The surface the binder covers on this peptidoglycan-binding protein from Streptomyces is mostly loops, edged by short helical stretches. It mixes two neighbouring acidic side chains, a few greasy ones, and several small polar residues. The binder is an antibody Fv, with a heavy and a light chain that both touch this patch. Every structure here is a model and every binding outcome a computed estimate; nothing has been measured, so real binding remains unknown.

Target sequence: MDGGPASPANCEPFPGASFFHTGKKSPVIAAMHHRLVAEGCNRYQSSVNADVWGPGDVKSYAAWQQKLDFAGDDANGIPGKTSWDKLKVPNV

Starting design, heavy and light chains: VH: QVKLVQSGAEVKKPGASVKVSCKASGYTFTYYDMAWVRQAPGQGLEWIGEIDPESGKANYAQKFQGRATMTADTSTSTVYMELSSLRSEDTAVYYCARLLRDSSVMAVWGQGTTVTVSS VL: DIQMTQSPSSLSASVGDRVTITCQASQDIGIFLNWYQQKPGKAPKLLIYYVDNLKSGVPSRFSGSGSGTDYTFTISSLQPEDIATYYCQQHYAEPFTFGGGTKVEIK

Modelled complex:
């Protein structure tokens, strides 16, 4: 639907890094996927299974981290609170 | 270069307090959290807690809750860890470590501070 | 607390040997496992984070693998400068606990 950033009051809170493991299925991951695409961080090979955490999410999130000027080991594709909050993922 | 320089060795009696400093340089101090880890002689590593130097908010292992206090001084780029009510089993080398950004991965370590608690 | 059981506690190997160290968590810790090297009298040094990510500047002979509760650290060809104690650490849940360490020596 709409990939634009959510208002501060309507952002999905960071669910914790352990939430983001291979095969995890959630509408939170789909909302994140659309936000990453809208931010020009699209590194997905397919739009199929946009709600399932996989290698495309790791690559796309690393691109988001790089856009935030995270570098080297800091841009590892694993969501953290600072980078998540700046992505402004809409609550679901 | 990222560098963490810790204060010198301390000898304390049981019941006293110790405050160890960790001065950071070579990076933007408020961008990275700092952890504290200790190592008793001949033993493994034990996580004490970590602090966000921008907000001053710290999390502690429950074992240290109430005895450990971490603070940060952004004007000097220095983190402090104070341990009170010292016992002989607090004898250890105390390390500060800077985390990876947005993560609890201890990427850069200070040289360590030896704290000896003896009567 | 999550217990990290590391084995062996010590080992002795020749230069060029493949060295394998294991770490077992008392519960599923997913990707939240790091490996550190500590040389005598020195601070620990991060080698590997998130199971299998080699820290920048660390030689490629070091590697990690595993999932769930079982993790492995490997030195593909042991070098003299690899004499150290190696620790795993989980950072899935506080307190972030370490394994007991594995002392690696050259015979």
């Amino acid at each position: 639907m709409d990939g634009g950033p959510a208002s501060p009051a309507n952002c999905e809170p960071f669910p914790g890094a352990s939430f983001f493991h291979t095969g995890k299925k959630s509408p939170v991951i789909a909302a994140m996927h659309h936000r990453l695409v809208a931010e020009g961080c699209n590194r997905y090979q397919s739009s199929v299974n946009a709600d399932v955490w996989g290698p495309g999410d790791v690559k796309s999130y690393a691109a988001w981290q790089q856009k935030l000027d995270f570098a080297g080991d800091d841009a590892n594709g694993i969501p953290g609170k600072t980078s998540w909050d700046k992505l402004k993922v809409p609550n679901v | 270069q990222v560098k963490l320089v810790q204060s010198g060795a301390e000898v304390k009696k049981p019941g006293a307090s110790v405050k160890v400093s960790c001065k950071a340089s070579g990076y933007t101090f408020t961008y990275y959290d700092m952890a504290w880890v200790r190592q008793a002689p001949g033993q493994g590593l034990e996580w004490i807690g970590e602090i966000d130097p921008e907000s001053g908010k710290a999390n502690y292992a429950q074992k240290f809750q109430g005895r450990a206090t971490m603070t940060a001084d952004t004007s000097t780029s220095t983190v402090y860890m104070e341990l009170s009510s010292l016992r002989s089993e607090d004898t250890a080398v105390y390390y500060c470590a800077r985390l990876l950004r947005d993560s609890s991965v201890m990427a850069v370590w200070g040289q360590g501070t030896t704290v000896t608690v003896s009567s | 607390d999550i217990q990290m059981t590391q084995s062996p506690s010590s080992l002795s190997a020749s230069v060029g040997d493949r060295v394998t160290i294991t770490c077992q968590a008392s519960q599923d810790i997913g990707i939240f496992l790091n490996w550190y090297q500590q040389k005598p009298g020195k601070a620990p040094k991060l080698l590997i984070y998130y199971v299998d990510n080699l820290k920048s500047g660390v030689p490629s002979r070091f590697s990690g693998s595993g999932s769930g509760t079982d993790y492995t650290f490997t030195i593909s060809s042991l070098q003299p400068e690899d004499i150290a104690t190696y620790y795993c650490q989980q950072h899935y849940a506080e307190p972030f606990t370490f394994g007991g360490g594995t002392k690696v020596e050259i015979k």

Residues are numbered sequentially along each chain. On the target, the patch runs through Ala17, Ser18 and the Phe20 to Thr22 loop, then from Phe70 through Asp73, Asp74, Asn76 and Ile78 to Lys81, Thr82 and Ser83.

In the starting model, the heavy chain works mainly through CDR-H3. Leu100 packs on the target's Asp73, Arg101 reaches Phe70 and Asp74, and Asp102 hydrogen-bonds with Thr82 and Ser83. Heavy Tyr32 in CDR-H1 adds a hydrogen bond to Asp74. On the light chain, Tyr49 and Ser56 hydrogen-bond to Asp73, Tyr50 covers Asn76 and Ile78, Ile31 sits on Ile78, and Phe32 and Tyr92 cover the Ala17 and Ser18 side.

Each variant below is compared with the working design of that moment.

### Light Tyr49Leu + light Lys55Tyr

This variant changed a framework residue beside CDR-L2 and a residue within that loop. Together the changes are expected to reduce affinity. Tyr49 had packed on the target's Asp73 and hydrogen-bonded to it; Leu49 made only slight contact with Asn76. Tyr55 did pack on Asp73, where Lys55 had made little contact, but light Tyr50 lost its packing on Asn76. A likely reason is that Leu cannot replace Tyr's hydrogen bond, though the pair can't be separated here. The working design stayed as it was.

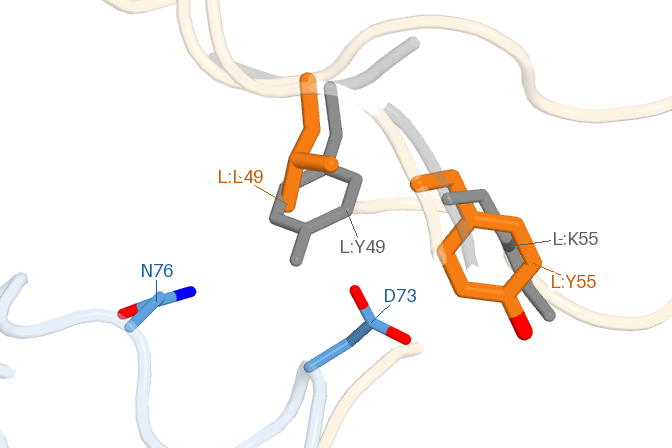
Light Tyr49Leu and Lys55Tyr, with the old side chains in gray, the new ones in orange, and the target's Asp73 and Asn76 in blue. Throughout, dashed lines are the polar contacts of just the one model drawn; only those that persist from model to model count as bonds in the text.

### Light Tyr50Phe

Here the change was in CDR-L2, removing only the hydroxyl of Tyr50. Predicted affinity held about level. Phe50 packed on the target's Asn76 and Ile78 just as Tyr50 had. The aromatic ring probably does most of the work, since the hydroxyl made no listed hydrogen bond to the target. The change was not carried forward.

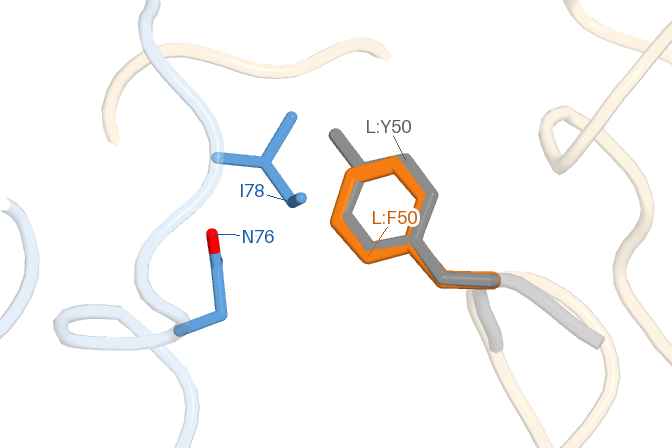
Light Tyr50Phe beside the target's Asn76 and Ile78.

### Light Tyr50Arg + light Tyr92Val

One change fell in CDR-L2 and the other in CDR-L3. The predicted effect of the pair is strongly negative. On paper the contacts look respectable: Arg50 still packed on the target's Asn76 and Ile78 and added a hydrogen bond to Asn76, while Val92 still packed on Ser18. These contacts don't explain the drop, and neither change can be blamed alone. Both Tyr residues stayed in the working design.

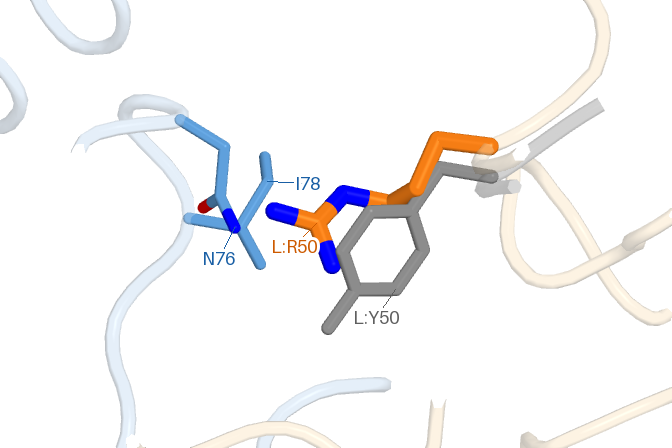
Light Tyr50Arg, with the target's Asn76 and Ile78.

### Heavy Leu100Asn

This variant put a polar side chain in CDR-H3 where Leu100 had packed on the target's Asp73. Predicted affinity decreases sharply. The model could not place the altered complex with confidence, so there are no new contacts to read. Asn lacks Leu's nonpolar side chain, and that may have cost useful packing. Leu100 was kept.

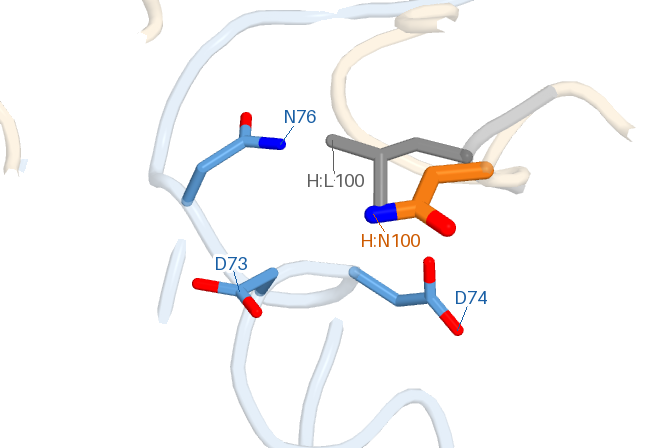
Heavy Leu100Asn laid onto the earlier design's pose, near the target's Asp73, Asp74 and Asn76.

### Light Tyr50Trp

At the same CDR-L2 position as before, Tyr50 became the larger aromatic Trp. It is expected to reduce affinity by a large margin. Tyr50 had packed on the target's Asn76 and Ile78, but with Trp50 the model gave no reliable placement. Since Phe was tolerated here, the extra bulk of Trp is a plausible culprit. The working design kept Tyr50.

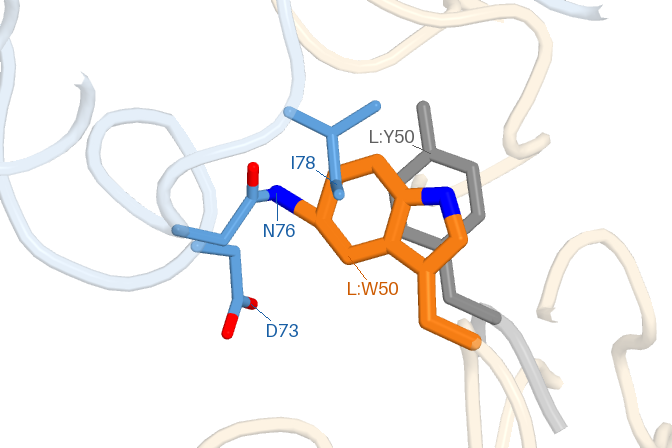
Light Tyr50Trp, with the target's Asp73, Asn76 and Ile78.

### Light Ile31Leu

This was a swap between two greasy side chains of similar size in CDR-L1. The predicted effect is close to neutral. Ile31 had packed on the target's Ile78; Leu31 lost that and only grazed Phe20, and light Tyr50 let go of Asn76. Similar size and greasiness may explain why so little changed overall, although the listed contacts alone would suggest a loss. Ile31 remained.

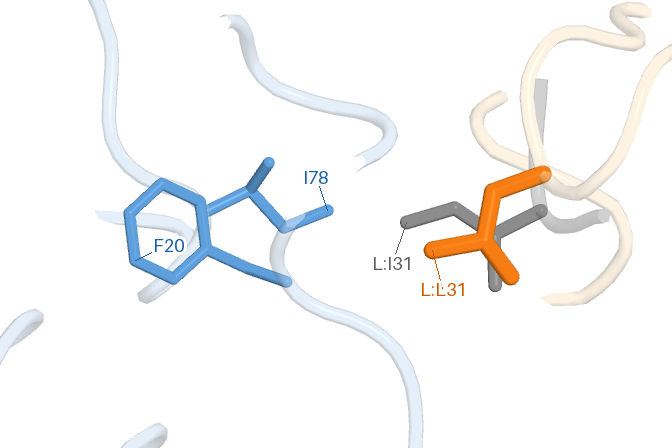
Light Ile31Leu, with the target's Phe20 and Ile78.

### Heavy Asp102Ile

The change replaced an acidic CDR-H3 residue with a greasy one. Predicted affinity falls steeply. Asp102 had been the busiest residue of the interface, hydrogen-bonding to the backbone and side chains of the target's Thr82 and Ser83 while packing on Phe70, Gly80 and Thr82. The variant's pose was too uncertain to interpret. Ile's side chain cannot form hydrogen bonds, which probably accounts for much of the loss. Asp102 was retained.

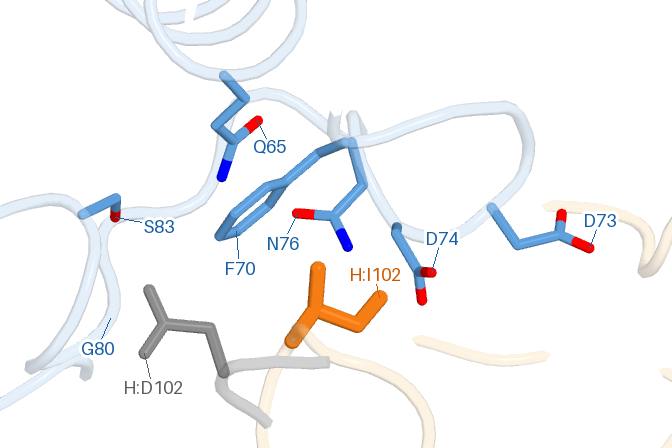
Heavy Asp102Ile laid onto the earlier design's pose, among the target's Gln65, Phe70, Asp73, Asp74, Asn76, Gly80 and Ser83.

### Light Val51Ala

Val51 lies in CDR-L2, next to Tyr50, and this change trimmed it to a smaller side chain. The variant is expected to enhance affinity. Neither Val51 nor Ala51 made steady contact with the target, and no other contact shifted noticeably, so the interface doesn't show where the gain comes from. Light Val51Ala was carried forward into the working design.

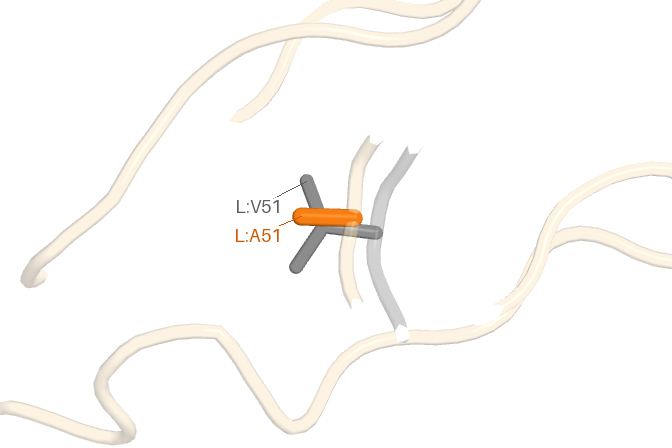
Light Val51Ala, with no target residue close enough to be drawn.

### Heavy Leu100Val + light Tyr50Asp

This variant shortened the greasy CDR-H3 residue and, on the other chain, swapped the CDR-L2 aromatic for an acid. The pair is expected to reduce affinity severely. Leu100 had packed on the target's Asp73, and Tyr50 on Asn76 and Ile78; the new model was not dependable enough to show what replaced those contacts. Both new side chains are smaller, so lost packing is a reasonable guess, but the shares of blame are unknown. Neither change was kept.

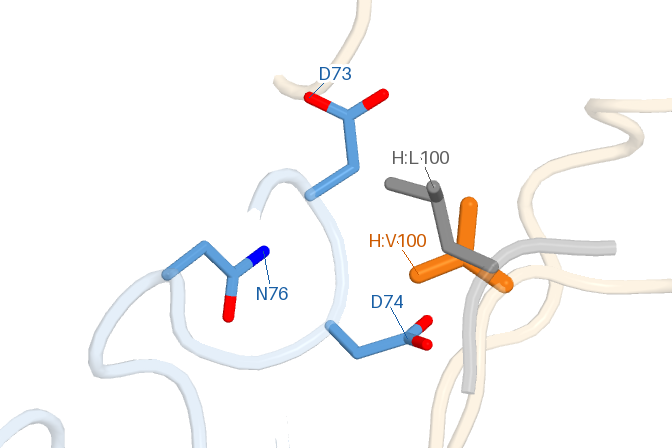
Heavy Leu100Val, with the target's Asp73, Asp74 and Asn76.

### Light Leu54Phe

Leu54, in CDR-L2, became a bulkier aromatic. The predicted effect is strongly negative. Both Leu54 and Phe54 made only marginal contact with the target's Asp73, so the direct contact says little. Around it, light Lys55 gained a salt bridge with Asp73, while light Ile31 lost its packing on Ile78 and Tyr50 its packing on Asn76. The larger ring may have disturbed its neighbours. Leu54 stayed.

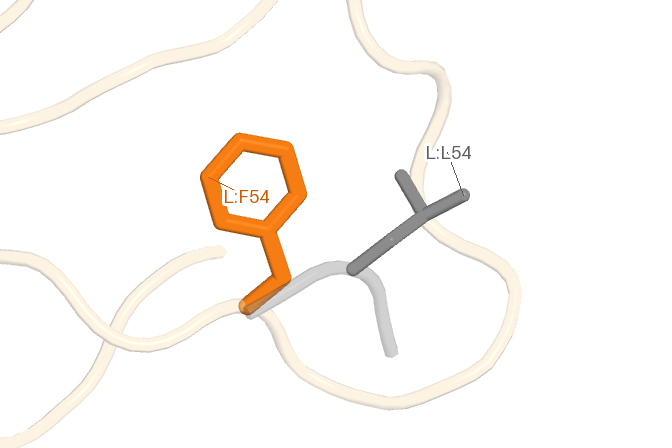
Light Leu54Phe, with no target residue close enough to be drawn.

### Light Phe32Leu + light Tyr49Leu

Two aromatics, one in CDR-L1 and one in the framework, both became Leu. Predicted affinity decreases by a wide margin. Phe32's packing on the target's Ala17 and Ser18 shrank to a light touch, and Tyr49's packing and hydrogen bond at Asp73 gave way to slight contact with Asn76.

Elsewhere, heavy Leu100 gained packing on Asp74, heavy Arg101 a backbone hydrogen bond to Thr82, and light Ile31 a backbone hydrogen bond to Ser18. Against that, heavy Tyr32 lost packing on Asp74, heavy Asp102 a hydrogen bond to Thr82, and light Ile31 its packing on Ile78. Loss of aromatic surface is a likely contributor, but the two changes can't be told apart. The working design was unchanged.

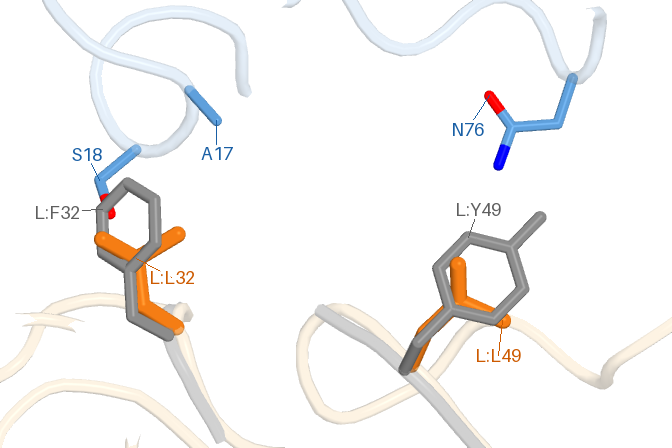
Light Phe32Leu and Tyr49Leu, with the old binder laid onto the new pose, near the target's Ala17, Ser18 and Asn76.

### Heavy Ser104Thr

In CDR-H3, two residues past Asp102, Ser104 gained a methyl group. Predicted affinity increases. Residue 104 made no steady contact with the target in either form. The one visible difference was at heavy Asp102, whose side chain picked up a hydrogen bond to the backbone of Lys81. The change may have helped indirectly through that residue. Heavy Ser104Thr joined light Val51Ala in the working design.

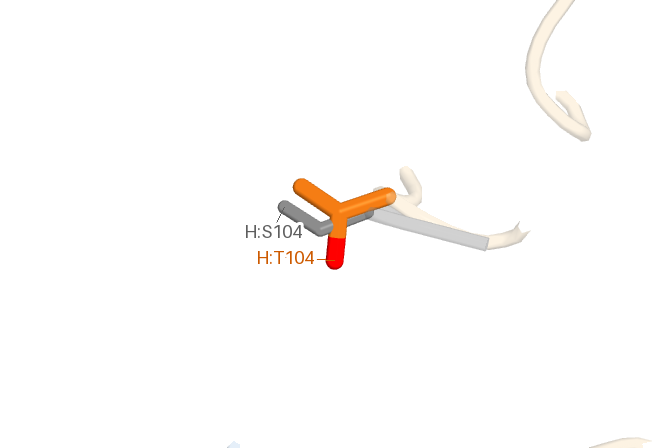
Heavy Ser104Thr, with no target residue close enough to be drawn.

### Light Ile31Glu + light His91Asn

This variant placed an acid in CDR-L1 and an Asn in CDR-L3. Together they are expected to enhance affinity. Glu31 exchanged Ile31's packing on the target's Ile78 for a hydrogen bond to Thr22. Light Phe32 now packed on Ile78, and light Tyr92 gained a backbone hydrogen bond to Ser18, while Tyr50 lost Asn76. Residue 91 made no steady contact before or after. Glu's new polar contact is a plausible source of benefit, but the credit can't be divided. Both changes entered the working design.

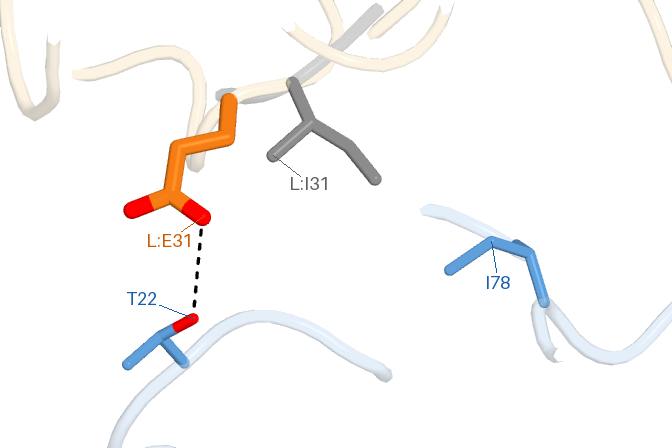
Light Ile31Glu, with the target's Thr22 and Ile78.

### Light Tyr92Trp

Tyr92 in CDR-L3 became the larger aromatic Trp. Predicted affinity is essentially unchanged. Trp92 kept the packing on the target's Ser18 and extended it to His21, but the backbone hydrogen bond to Ser18 disappeared. The added aromatic contact may roughly offset that loss. Tyr92 was kept.

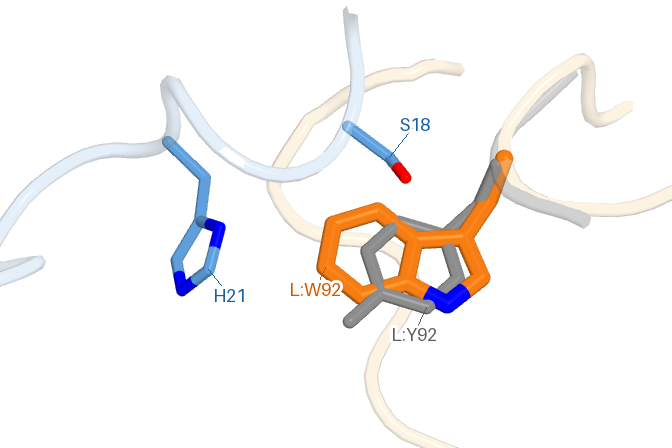
Light Tyr92Trp, with the target's Ser18 and His21.

### Light Tyr49Val

This variant tested the framework position on its own, with a small greasy side chain. It is expected to reduce affinity. The packing and hydrogen bond at the target's Asp73 were gone, leaving Val49 with a faint contact to Asn76. Light Lys55 formed a salt bridge with Asp73, evidently not enough to compensate. Val can't supply Tyr's hydrogen bond, which probably matters here. Tyr49 stayed.

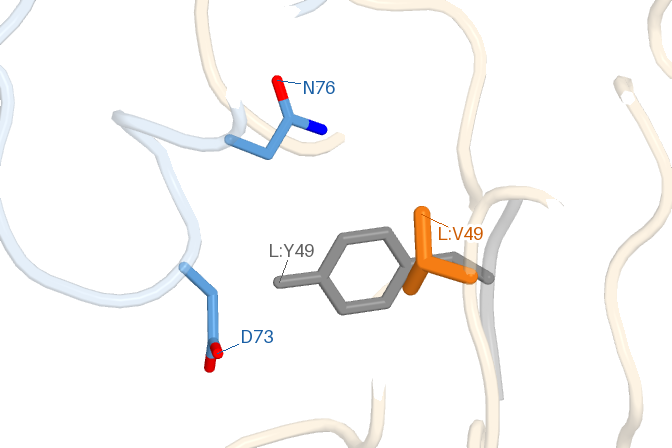
Light Tyr49Val, with the target's Asp73 and Asn76.

### Light Ser56Thr

At the end of CDR-L2, Ser56 was exchanged for Thr. The predicted effect is neutral, near enough. Thr56 kept both the backbone and side-chain hydrogen bonds to the target's Asp73. The two residues share a hydroxyl group, which likely explains the match. The change was not adopted.

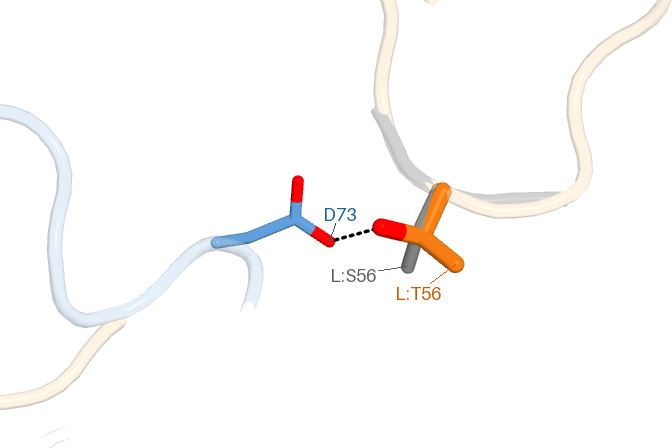
Light Ser56Thr, with the target's Asp73.

### Light Ser56Asp

The same position then received an acid. Predicted affinity barely moves. Asp56 lost the side-chain hydrogen bond to the target's Asp73 and brought a like charge close to it, yet it packed there and kept the backbone hydrogen bond. That surviving bond may soften the cost of the repulsion. Ser56 stayed in place.

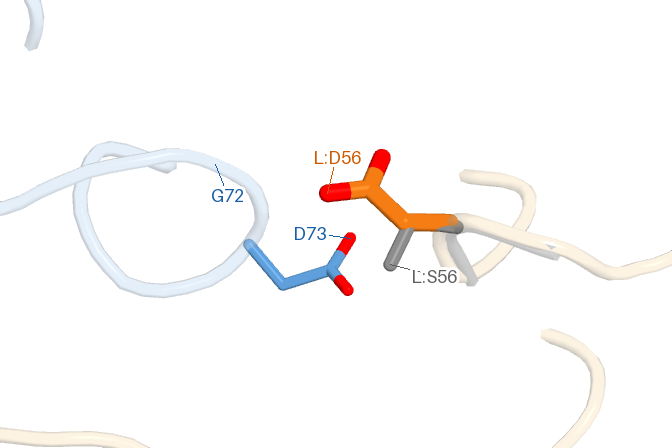
Light Ser56Asp, with the target's Gly72 and Asp73.

### The final design

The best design overall is the working design carrying heavy Ser104Thr and light Val51Ala, Ile31Glu and His91Asn. Its predicted affinity is far better than that of the starting design, and its modelled interface is confident.

Final design, heavy and light chains: VH: QVKLVQSGAEVKKPGASVKVSCKASGYTFTYYDMAWVRQAPGQGLEWIGEIDPESGKANYAQKFQGRATMTADTSTSTVYMELSSLRSEDTAVYYCARLLRDSTVMAVWGQGTTVTVSS VL: DIQMTQSPSSLSASVGDRVTITCQASQDIGEFLNWYQQKPGKAPKLLIYYADNLKSGVPSRFSGSGSGTDYTFTISSLQPEDIATYYCQQNYAEPFTFGGGTKVEIK

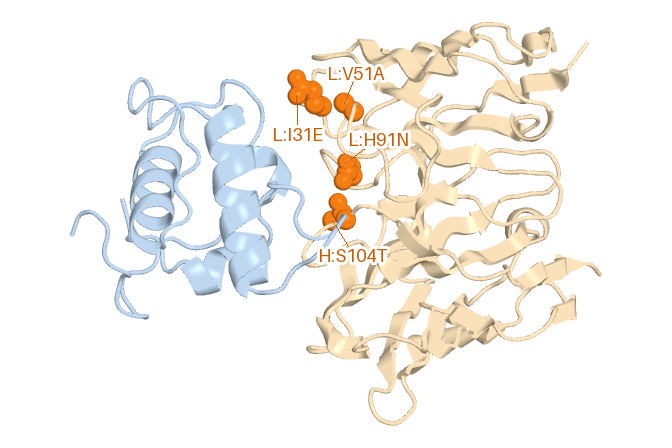
The whole final complex, with the target in pale blue, the binder in pale orange, and the side chains that differ from the start as orange spheres.

### What this target wants from a binder

The predictions favor an acid at heavy 102, able to hydrogen-bond along the target's Lys81 to Ser83 stretch; a greasy Ile there fared very badly. They also favor Leu at heavy 100 against Asp73. Asn was much worse, and Val failed too, though only alongside another change.

On the light chain, position 49 wants Tyr for Asp73: Val alone was worse, and Leu did poorly in both pairs that included it. Position 50 suits a ring the size of Tyr or Phe over Ile78. Trp looks too big, while Arg and Asp appeared only in failing pairs. Position 56 is forgiving, with Ser, Thr and Asp about equal, perhaps because the backbone bond to Asp73 persists. Position 92 accepts Tyr or Trp near Ser18, and Phe32 seems worth keeping, though its only test was paired.

At light 31, Ile and Leu were equivalent, and Glu came with a gain shared with His91Asn. Residues away from the contact surface count as well: small changes at light 51 and heavy 104 were predicted to help, while a bulky Phe at light 54 was predicted to hurt badly. The predictions therefore favor holding the main contacts steady, avoiding extra bulk in CDR-L2, and trying modest changes just behind the interface.